Student: The target is the flagellar FliJ protein from Planctomycetota, possibly just one domain of it, and the binder is a 63-residue minibinder.
Target sequence: MKEHRKRHQRICRIRDIEQNRLLALLGELAKIENTLLQLQSKQKQLITTRDKQLETSHAQSVTSQQNILVWLERTSETIQSLDNEIQLNDKQRRQAADRISKKQTRIKSLERLAERIQEMIKAEFENQQMLIADENAMKDYARN
Starting binder sequence: MSEETRATIRRALRRALRRARRQGGRSVPDVIAQLAVSLLDSGESDGASPEELLDFMDELADA

The predicted pose of the binder on its target:
Amino acid sequence: MKEHRKRHQRICRIRDIEQNRLLALLGELAKIENTLLQLQSKQKQLITTRDKQLETSHAQSVTSQQNILVWLERTSETIQSLDNEIQLNDKQRRQAADRISKKQTRIKSLERLAERIQEMIKAEFENQQMLIADENAMKDYARN
Amino acid sequence: MSEETRATIRRALRRALRRARRQGGRSVPDVIAQLAVSLLDSGESDGASPEELLDFMDELADA
């Protein structure tokens, strides 16, 4: 009984540590998702601006078209750089999600183990009460 | 778990307990629990199940 109770306490302590680490991972994931939203919003704005400029560029003078072409090249490079950052952050998001999933599974396993130990504690207590009742019944029978 | 892995875990626990004594304020159960979580996260338990690792850590705690 004391051994099972001690083991139960130890498993619950480990489960609590895992829960706290899960909360930290969820916070990390939220930060990555916010960064992705910001990068995607910026990239979408640049793509929209570039496409609008392309629609109007043919109506410009030759000198203005040369300046627009330089700007378009620079803007396309920035869009590509943002795409690279988005891909990197999305990889990090998937890695964090995988760690979260694995930790959630482990927490559930620890919870099931703790439940089994509690059941064993309850069964041992009930068995002890039954043995006490049987011993008392034997004593009463022998007296009578 | 291999005897080599068990010996490595035993050494890691002794180092963690020595560190905790120098710094103070950490109980033996806390040190053992933190080490167990770290081993599960790193996979350095030689493919042992969480239950198998916890049984070994219980054995070490009683020693």
Structures and outcomes alike are computed, with a model judging each interface, and nothing here is measured.

Student: The first mutant is S38D, in the binder's second helix. What does the swap do?

Tutor: It comes out ahead in the prediction, so D38 joins the template. The binder's S38 only grazes the target's R21, whereas D38 forms a salt bridge with it. The likely reason is charge: an acid suits a neighbouring arginine better than a small neutral side chain does.

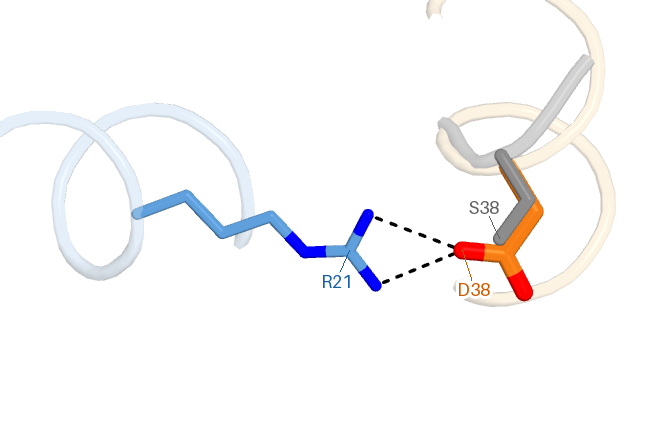
S38D, with the old side chain in gray, the new one in orange and the target's R21 in blue. Throughout, dashed lines are the polar contacts of just the one model drawn; a bond that most other predictions lack is treated as absent in the text.

Student: Next is D55E, in the binder's third helix. It keeps the negative charge and lengthens the side chain. How does it fare?

Tutor: Predicted binding is essentially unchanged, so D55 stays. In the template D55 has a salt bridge with the target's R7; E55 makes no lasting contact with the target. Elsewhere, the binder's P50 gains a contact with the target's L110. Perhaps keeping the negative charge near a basic surface is enough to hold the prediction level.

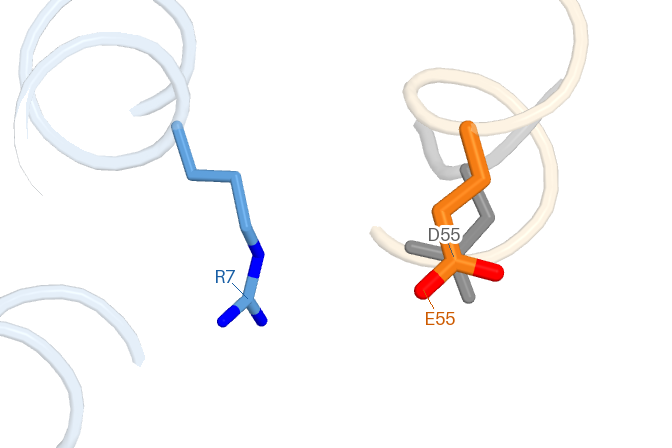
D55E, shown beside the target's R7.

Student: Now a double mutant, E51L+D62W. One swap removes an acid from the third helix, and the other puts a large aromatic near the binder's C-terminus. What happens?

Tutor: The modelled interface is about as good as before, and neither swap is kept. The binder's E51 touches the target's L113 and bridges to its R116; L51 rests against R7 and I11 instead. D62 sits near the target's E3, a like-charge pairing, but W62 finds no stable partner. P50 also reaches the target's L110, and the binder's D58 gains a salt bridge with K6. Gains may offset losses here, but the pair can't tell us what either swap does alone.

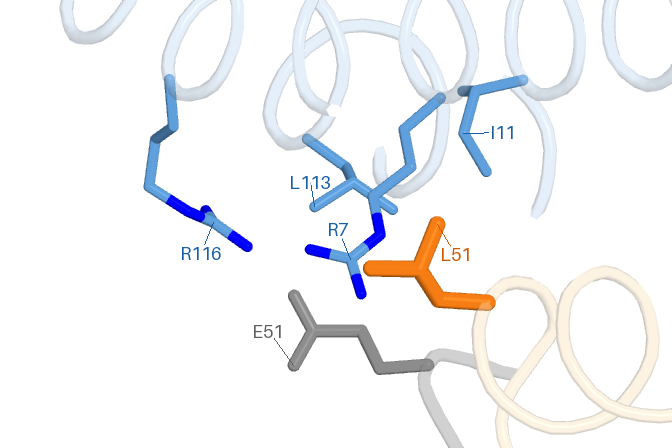
E51L, shown with the target's R7, I11, L113 and R116.

Student: What about V37W, in the middle of the second helix?

Tutor: It is expected to hurt badly, so V37 stays. In the template V37 touches the target's I14, I17, E18 and R21. With W37 the model can't settle on a reliable placement of the binder, so there are no new contacts to interpret. Size is the probable problem: tryptophan is far bulkier than valine.

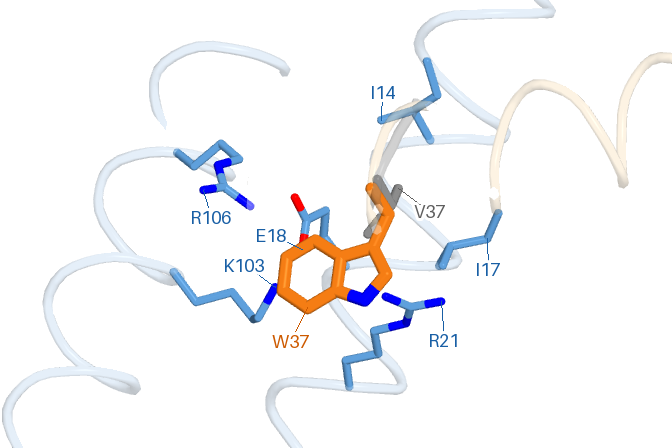
V37W, laid onto the earlier design's pose, with the target's I14, I17, E18, R21, K103 and R106.

Student: D58E is another acid-for-acid swap, again in the third helix. Does the extra length matter?

Tutor: It comes out far ahead in the prediction, and E58 is carried forward. The binder's D58 bridges to the target's R7 and R10 and lies against R10. E58 keeps both kinds of contact with R10 but not the bridge to R7. Meanwhile P50 touches the target's L110, and the binder's E51 touches I11. The longer acid may suit R10 better, but these modest changes don't really account for so large a gain.

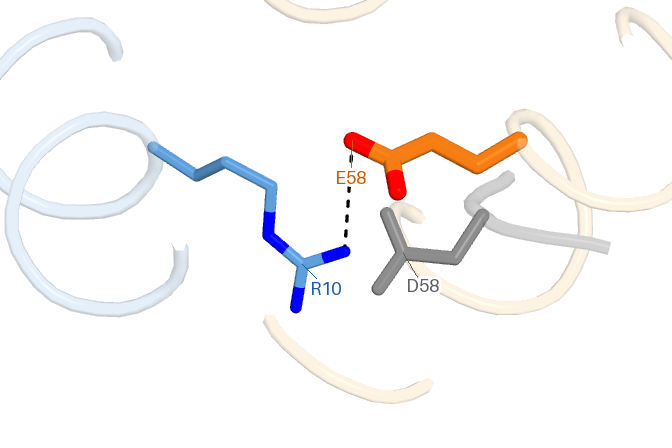
D58E, with the old binder laid onto the new pose, beside the target's R10.

Student: Back to position 37 with V37K. Lysine is long and positive, and the target's E18 is close by. What is the result?

Tutor: The modelled interface deteriorates sharply, and the template keeps V37. Valine's neighbours are the target's I14, I17, E18 and R21; for K37 no dependable pose emerges. A charged side chain is probably a poor replacement for valine beside two isoleucines, and the target's R21 carries the same charge as lysine.

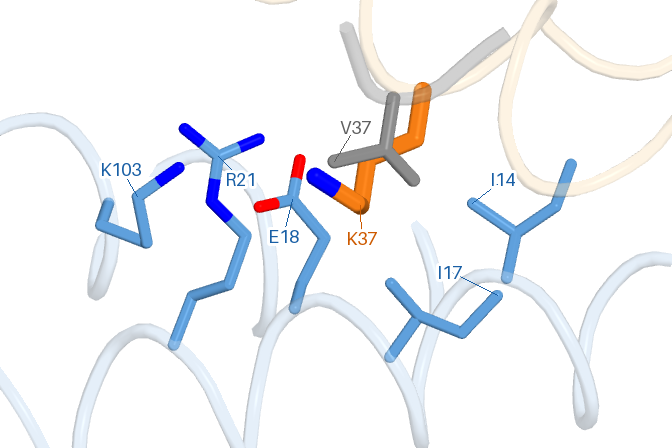
V37K, shown with the target's I14, I17, E18, R21 and K103.

Student: And A33W, one helical turn before V37?

Tutor: Predicted binding is greatly reduced, so A33 remains. The small A33 lies against the target's R13, and the W33 mutant has no trustworthy placement. The simplest inference is bulk: alanine leaves little space for a side chain as large as tryptophan.

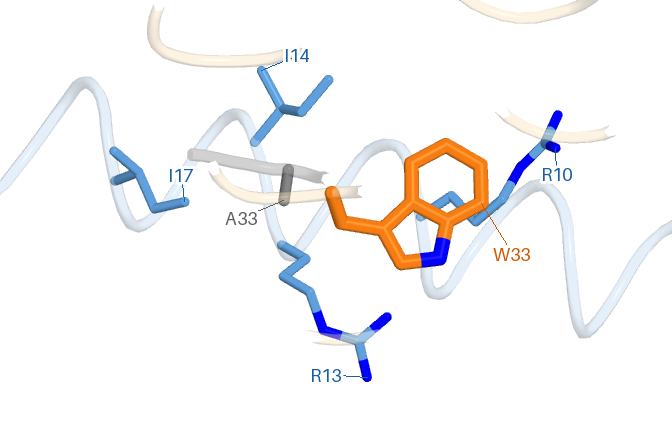
A33W, laid onto the earlier design's pose, with the target's R10, R13, I14 and I17.

Student: The next mutant, D38Q+E51V, takes a negative charge from each of two helices. How does it do?

Tutor: It falls far behind in the prediction, and both acids stay. The template's D38 bridges to the target's R21, while E51 bridges to R7 and touches I11 and L113. The double mutant gives no pose worth reading. Losing two acids that face arginines is a plausible cause, though we can't say which loss matters more.

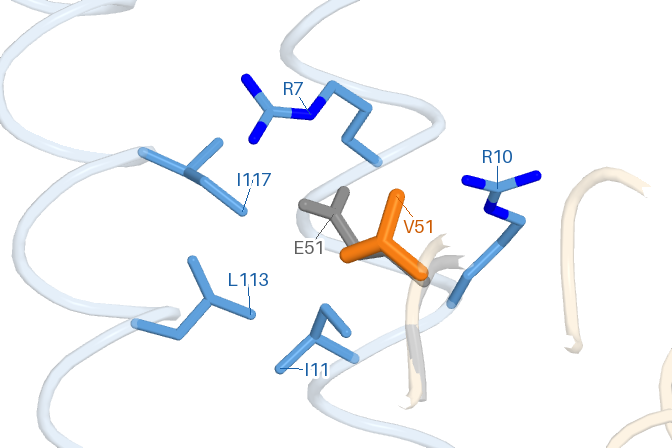
E51V, laid onto the earlier design's pose, with the target's R7, R10, I11, L113 and I117.

Student: L40H replaces a greasy residue in the second helix with a polar aromatic one. What does the model say?

Tutor: It is expected to hurt a great deal, so L40 is retained. The binder's L40 rests its side chain against the target's R106, and its backbone makes a hydrogen bond to the same residue. With H40 the binder's position becomes uncertain. Histidine's greater polarity may suit this spot less well than leucine.

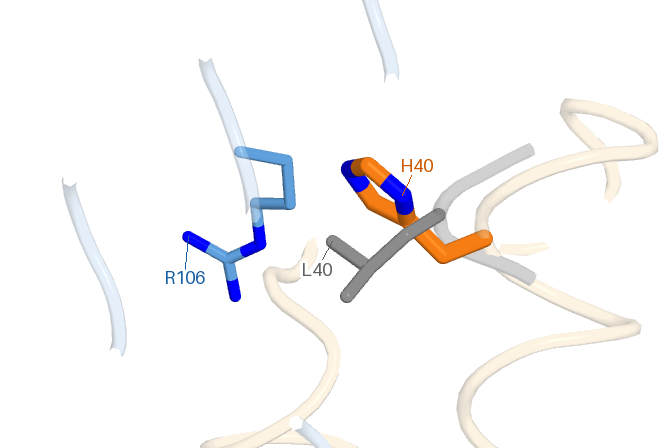
L40H, shown beside the target's R106.

Student: L40M+P50V pairs two swaps between nonpolar residues, one in each helix. Where does it land?

Tutor: The modelled interface improves, and both swaps enter the template. M40 still lies against the target's R106, though the backbone hydrogen bond is no longer seen. V50 touches the target's I14 as well as L110, where P50 reached only L110. The binder's E51 loses its contact with I11. More nonpolar contact at position 50 may help, but the two swaps came together, so neither earns the credit alone.

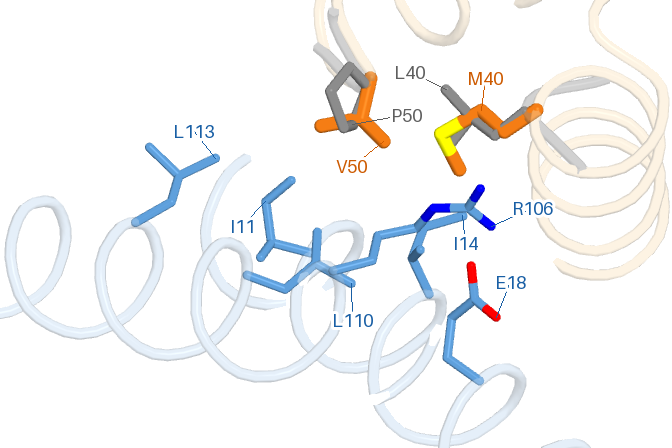
L40M and P50V, shown with the target's I11, I14, E18, R106, L110 and L113.

Student: D41Y swaps an acid near the end of the second helix for an aromatic. What follows?

Tutor: Predicted binding drops steeply, and D41 stays. It bridges to three basic target residues, R21, K103 and R106, despite sitting near the like-charged E18. Y41 leaves the model without a clear pose. Tyrosine is normally uncharged, so the likeliest loss is the negative charge those three residues share.

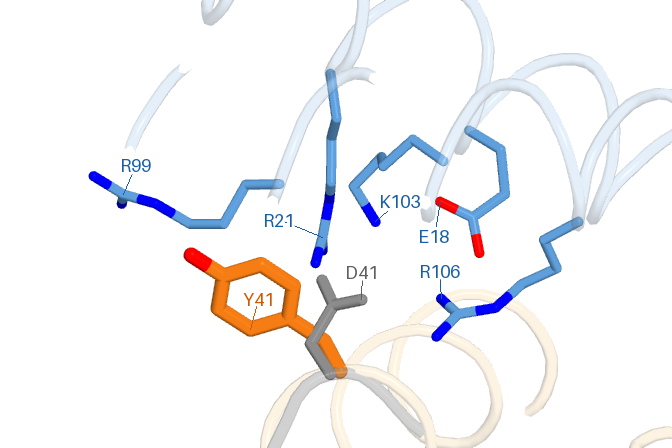
D41Y, laid onto the earlier design's pose, with the target's E18, R21, R99, K103 and R106.

Student: D41L+E51Y changes position 41 again, along with E51. Does this combination behave differently?

Tutor: It comes out far behind, and the template is untouched. This time the binder moves to another place on the target, where L41 touches the target's L46, and Y51 touches S57, H58 and I68. Left behind are D41's bridges to R21, K103 and R106, and E51's bridges to R7 and R10 and its contact with L113. Removing two acids probably weakens the hold on the original basic site, but their separate effects stay unknown.

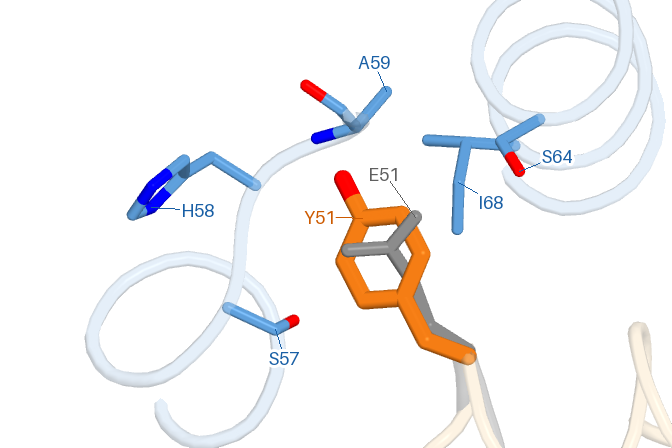
E51Y, with the old binder laid onto the new pose, near the target's S57, H58, A59, S64 and I68.

Student: A33L+E58A enlarges one side chain and trims another. What is the outcome?

Tutor: The modelled interface becomes much worse, so A33 and E58 both stay. A33 lies against the target's R13; E58 bridges to K6 and R10 and also rests on R10. No reliable pose survives the double swap. Extra bulk at 33 and lost charge at 58 are both reasonable suspects, and this mutant can't separate them.

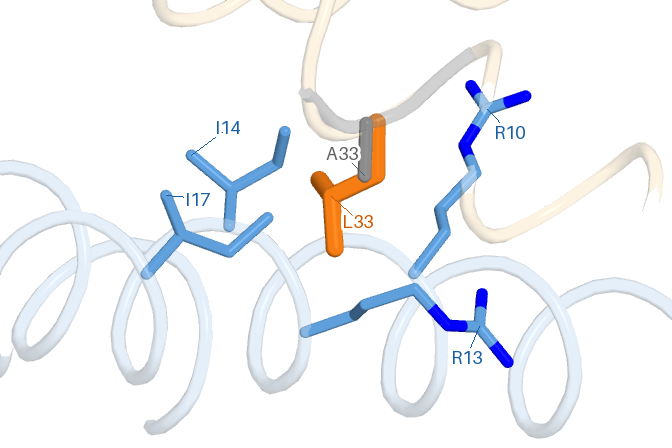
A33L, laid onto the earlier design's pose, with the target's R10, R13, I14 and I17.

Student: P29K+Q34D adds a positive charge and a negative one to the second helix. How does the prediction respond?

Tutor: It hardly moves, and the template keeps P29 and Q34. K29 lies against the target's R13 despite the like charge, where P29 made only a slight contact. D34 bridges to R21, replacing Q34's hydrogen bond to R21 and its contact with I17. The binder's V50 also loses L110. A good charge pairing and a poor one may roughly cancel, but that is only a guess.

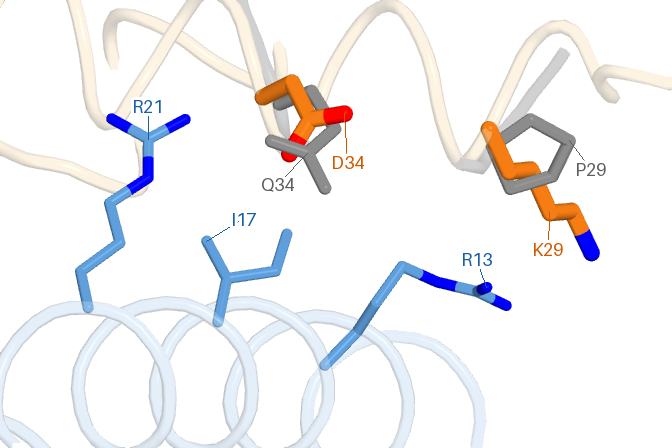
P29K and Q34D, shown with the target's R13, I17 and R21.

Student: E58K reverses the charge at position 58. What does that do?

Tutor: It is expected to hurt severely, so E58 stays. The glutamate bridges to the target's K6 and R10, while K58 leaves no well-defined pose. Like charges repel, so a lysine facing a lysine and an arginine is a likely cause.

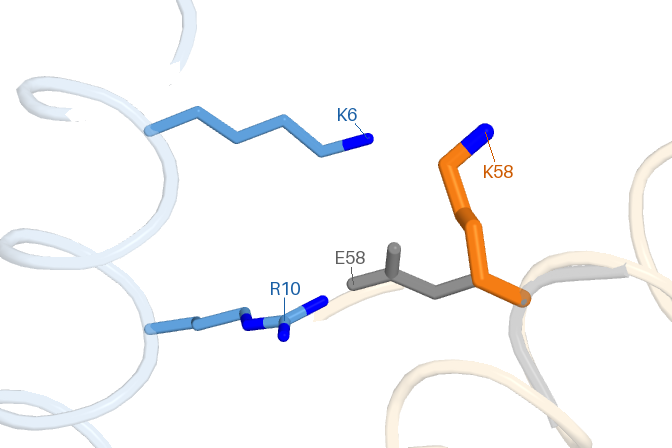
E58K, laid onto the earlier design's pose, with the target's K6 and R10.

Student: D55F returns to position 55, now with an uncharged aromatic. And this one?

Tutor: It comes out behind in the prediction, clearly though not drastically, and D55 is kept. In this template D55 bridges to the target's R10. F55 makes no lasting contact, and the binder's E51 loses its own bridge to R10. D55E also lost its contact without a predicted penalty, so the negative charge itself may be what matters here.

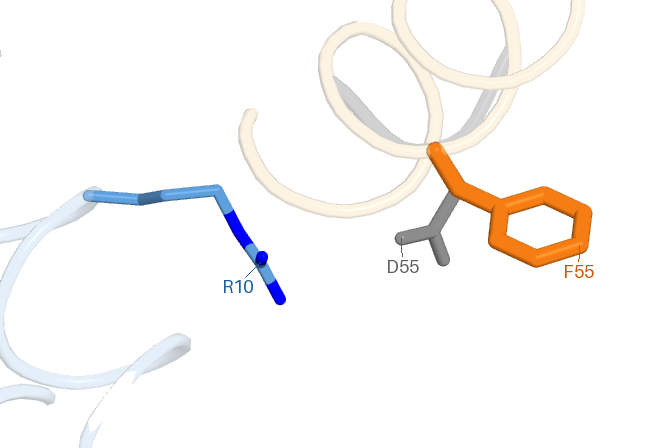
D55F, shown beside the target's R10.

Student: L54F trades one nonpolar side chain for a larger, aromatic one in the third helix. Is it tolerated?

Tutor: No, predicted binding is far weaker, and L54 remains. L54 touches the target's R10 and I14. In the mutant the whole binder sits differently, with F54 against R106 and L110. Phenylalanine's size and shape may not suit the original spot, even though it is just as nonpolar.

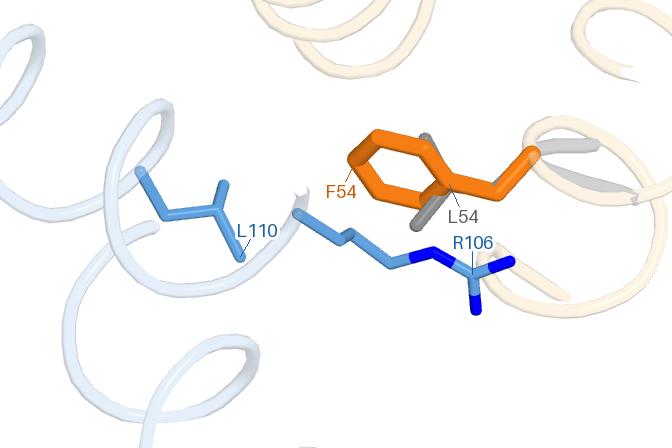
L54F, with the old binder laid onto the new pose, near the target's R106 and L110.

Student: V37E puts an acid at position 37. The target's R21 is near, but so is E18. Which way does it go?

Tutor: The modelled interface suffers badly, and V37 stays. Valine's contacts with the target's I14, I17, E18 and R21 give way to an undefined pose. As with lysine, a charge beside the isoleucines is probably unwelcome, and E18 adds a like charge.

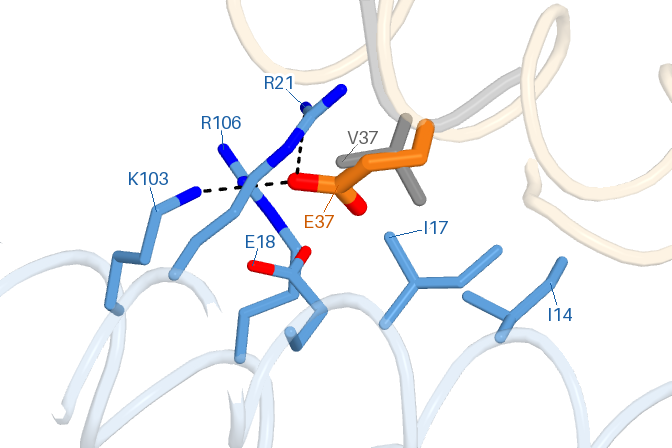
V37E, shown with the target's I14, I17, E18, R21, K103 and R106.

Student: D30Y replaces an acid early in the second helix with tyrosine. What changes?

Tutor: Little in the outcome: predicted binding is about the same, so D30 stays. D30 bridges to the target's R13, while Y30 rests against I17 instead. A nonpolar contact may make up for the lost charge pairing.

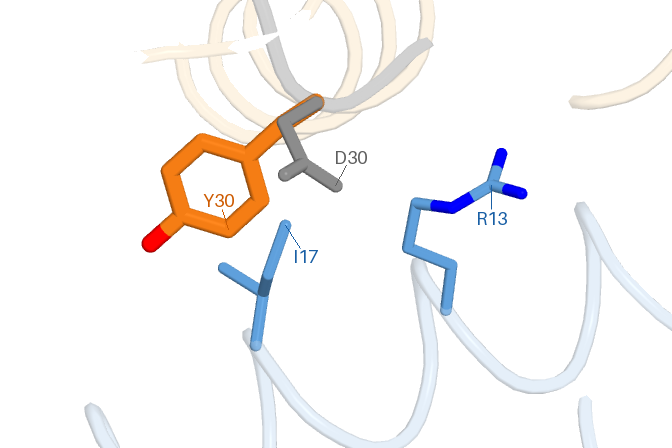
D30Y, shown with the target's R13 and I17.

Student: So which design is best overall?

Tutor: The template that carries S38D, D58E, L40M and P50V. Its predicted binding is far better than the starting design's.
Final binder sequence: MSEETRATIRRALRRALRRARRQGGRSVPDVIAQLAVDLMDSGESDGASVEELLDFMEELADA

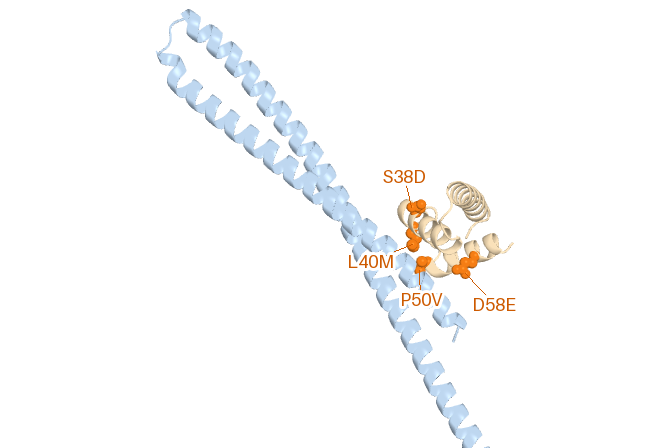
The whole final complex, with the target in pale blue, the binder in pale orange and the side chains that differ from the start as orange spheres.

Student: What does this target want from a binder?

Tutor: The predictions favor acids facing its basic residues. D41, set among the target's R21, K103 and R106, looks essential, since D41Y alone fails. Position 58 favors glutamate over aspartate near K6 and R10, and lysine should be avoided. D38 helps opposite R21. At 55 a negative charge seems enough, while phenylalanine costs something. E51 is less certain: its swaps always came with others, and E51L was tolerated in one such pair.

Between those charges, the predictions favor nonpolar side chains of the right size. V37, against I14 and I17, should not become tryptophan, lysine or glutamate. L54 should not become phenylalanine. A33 should stay small: tryptophan fails there, and leucine failed alongside E58A. Position 40 accepts leucine or methionine but not histidine. Valine at 50 looks favorable, though it was tested only with L40M.

The start of the second helix seems more forgiving. D30Y changes little, and neither does P29K+Q34D as a pair.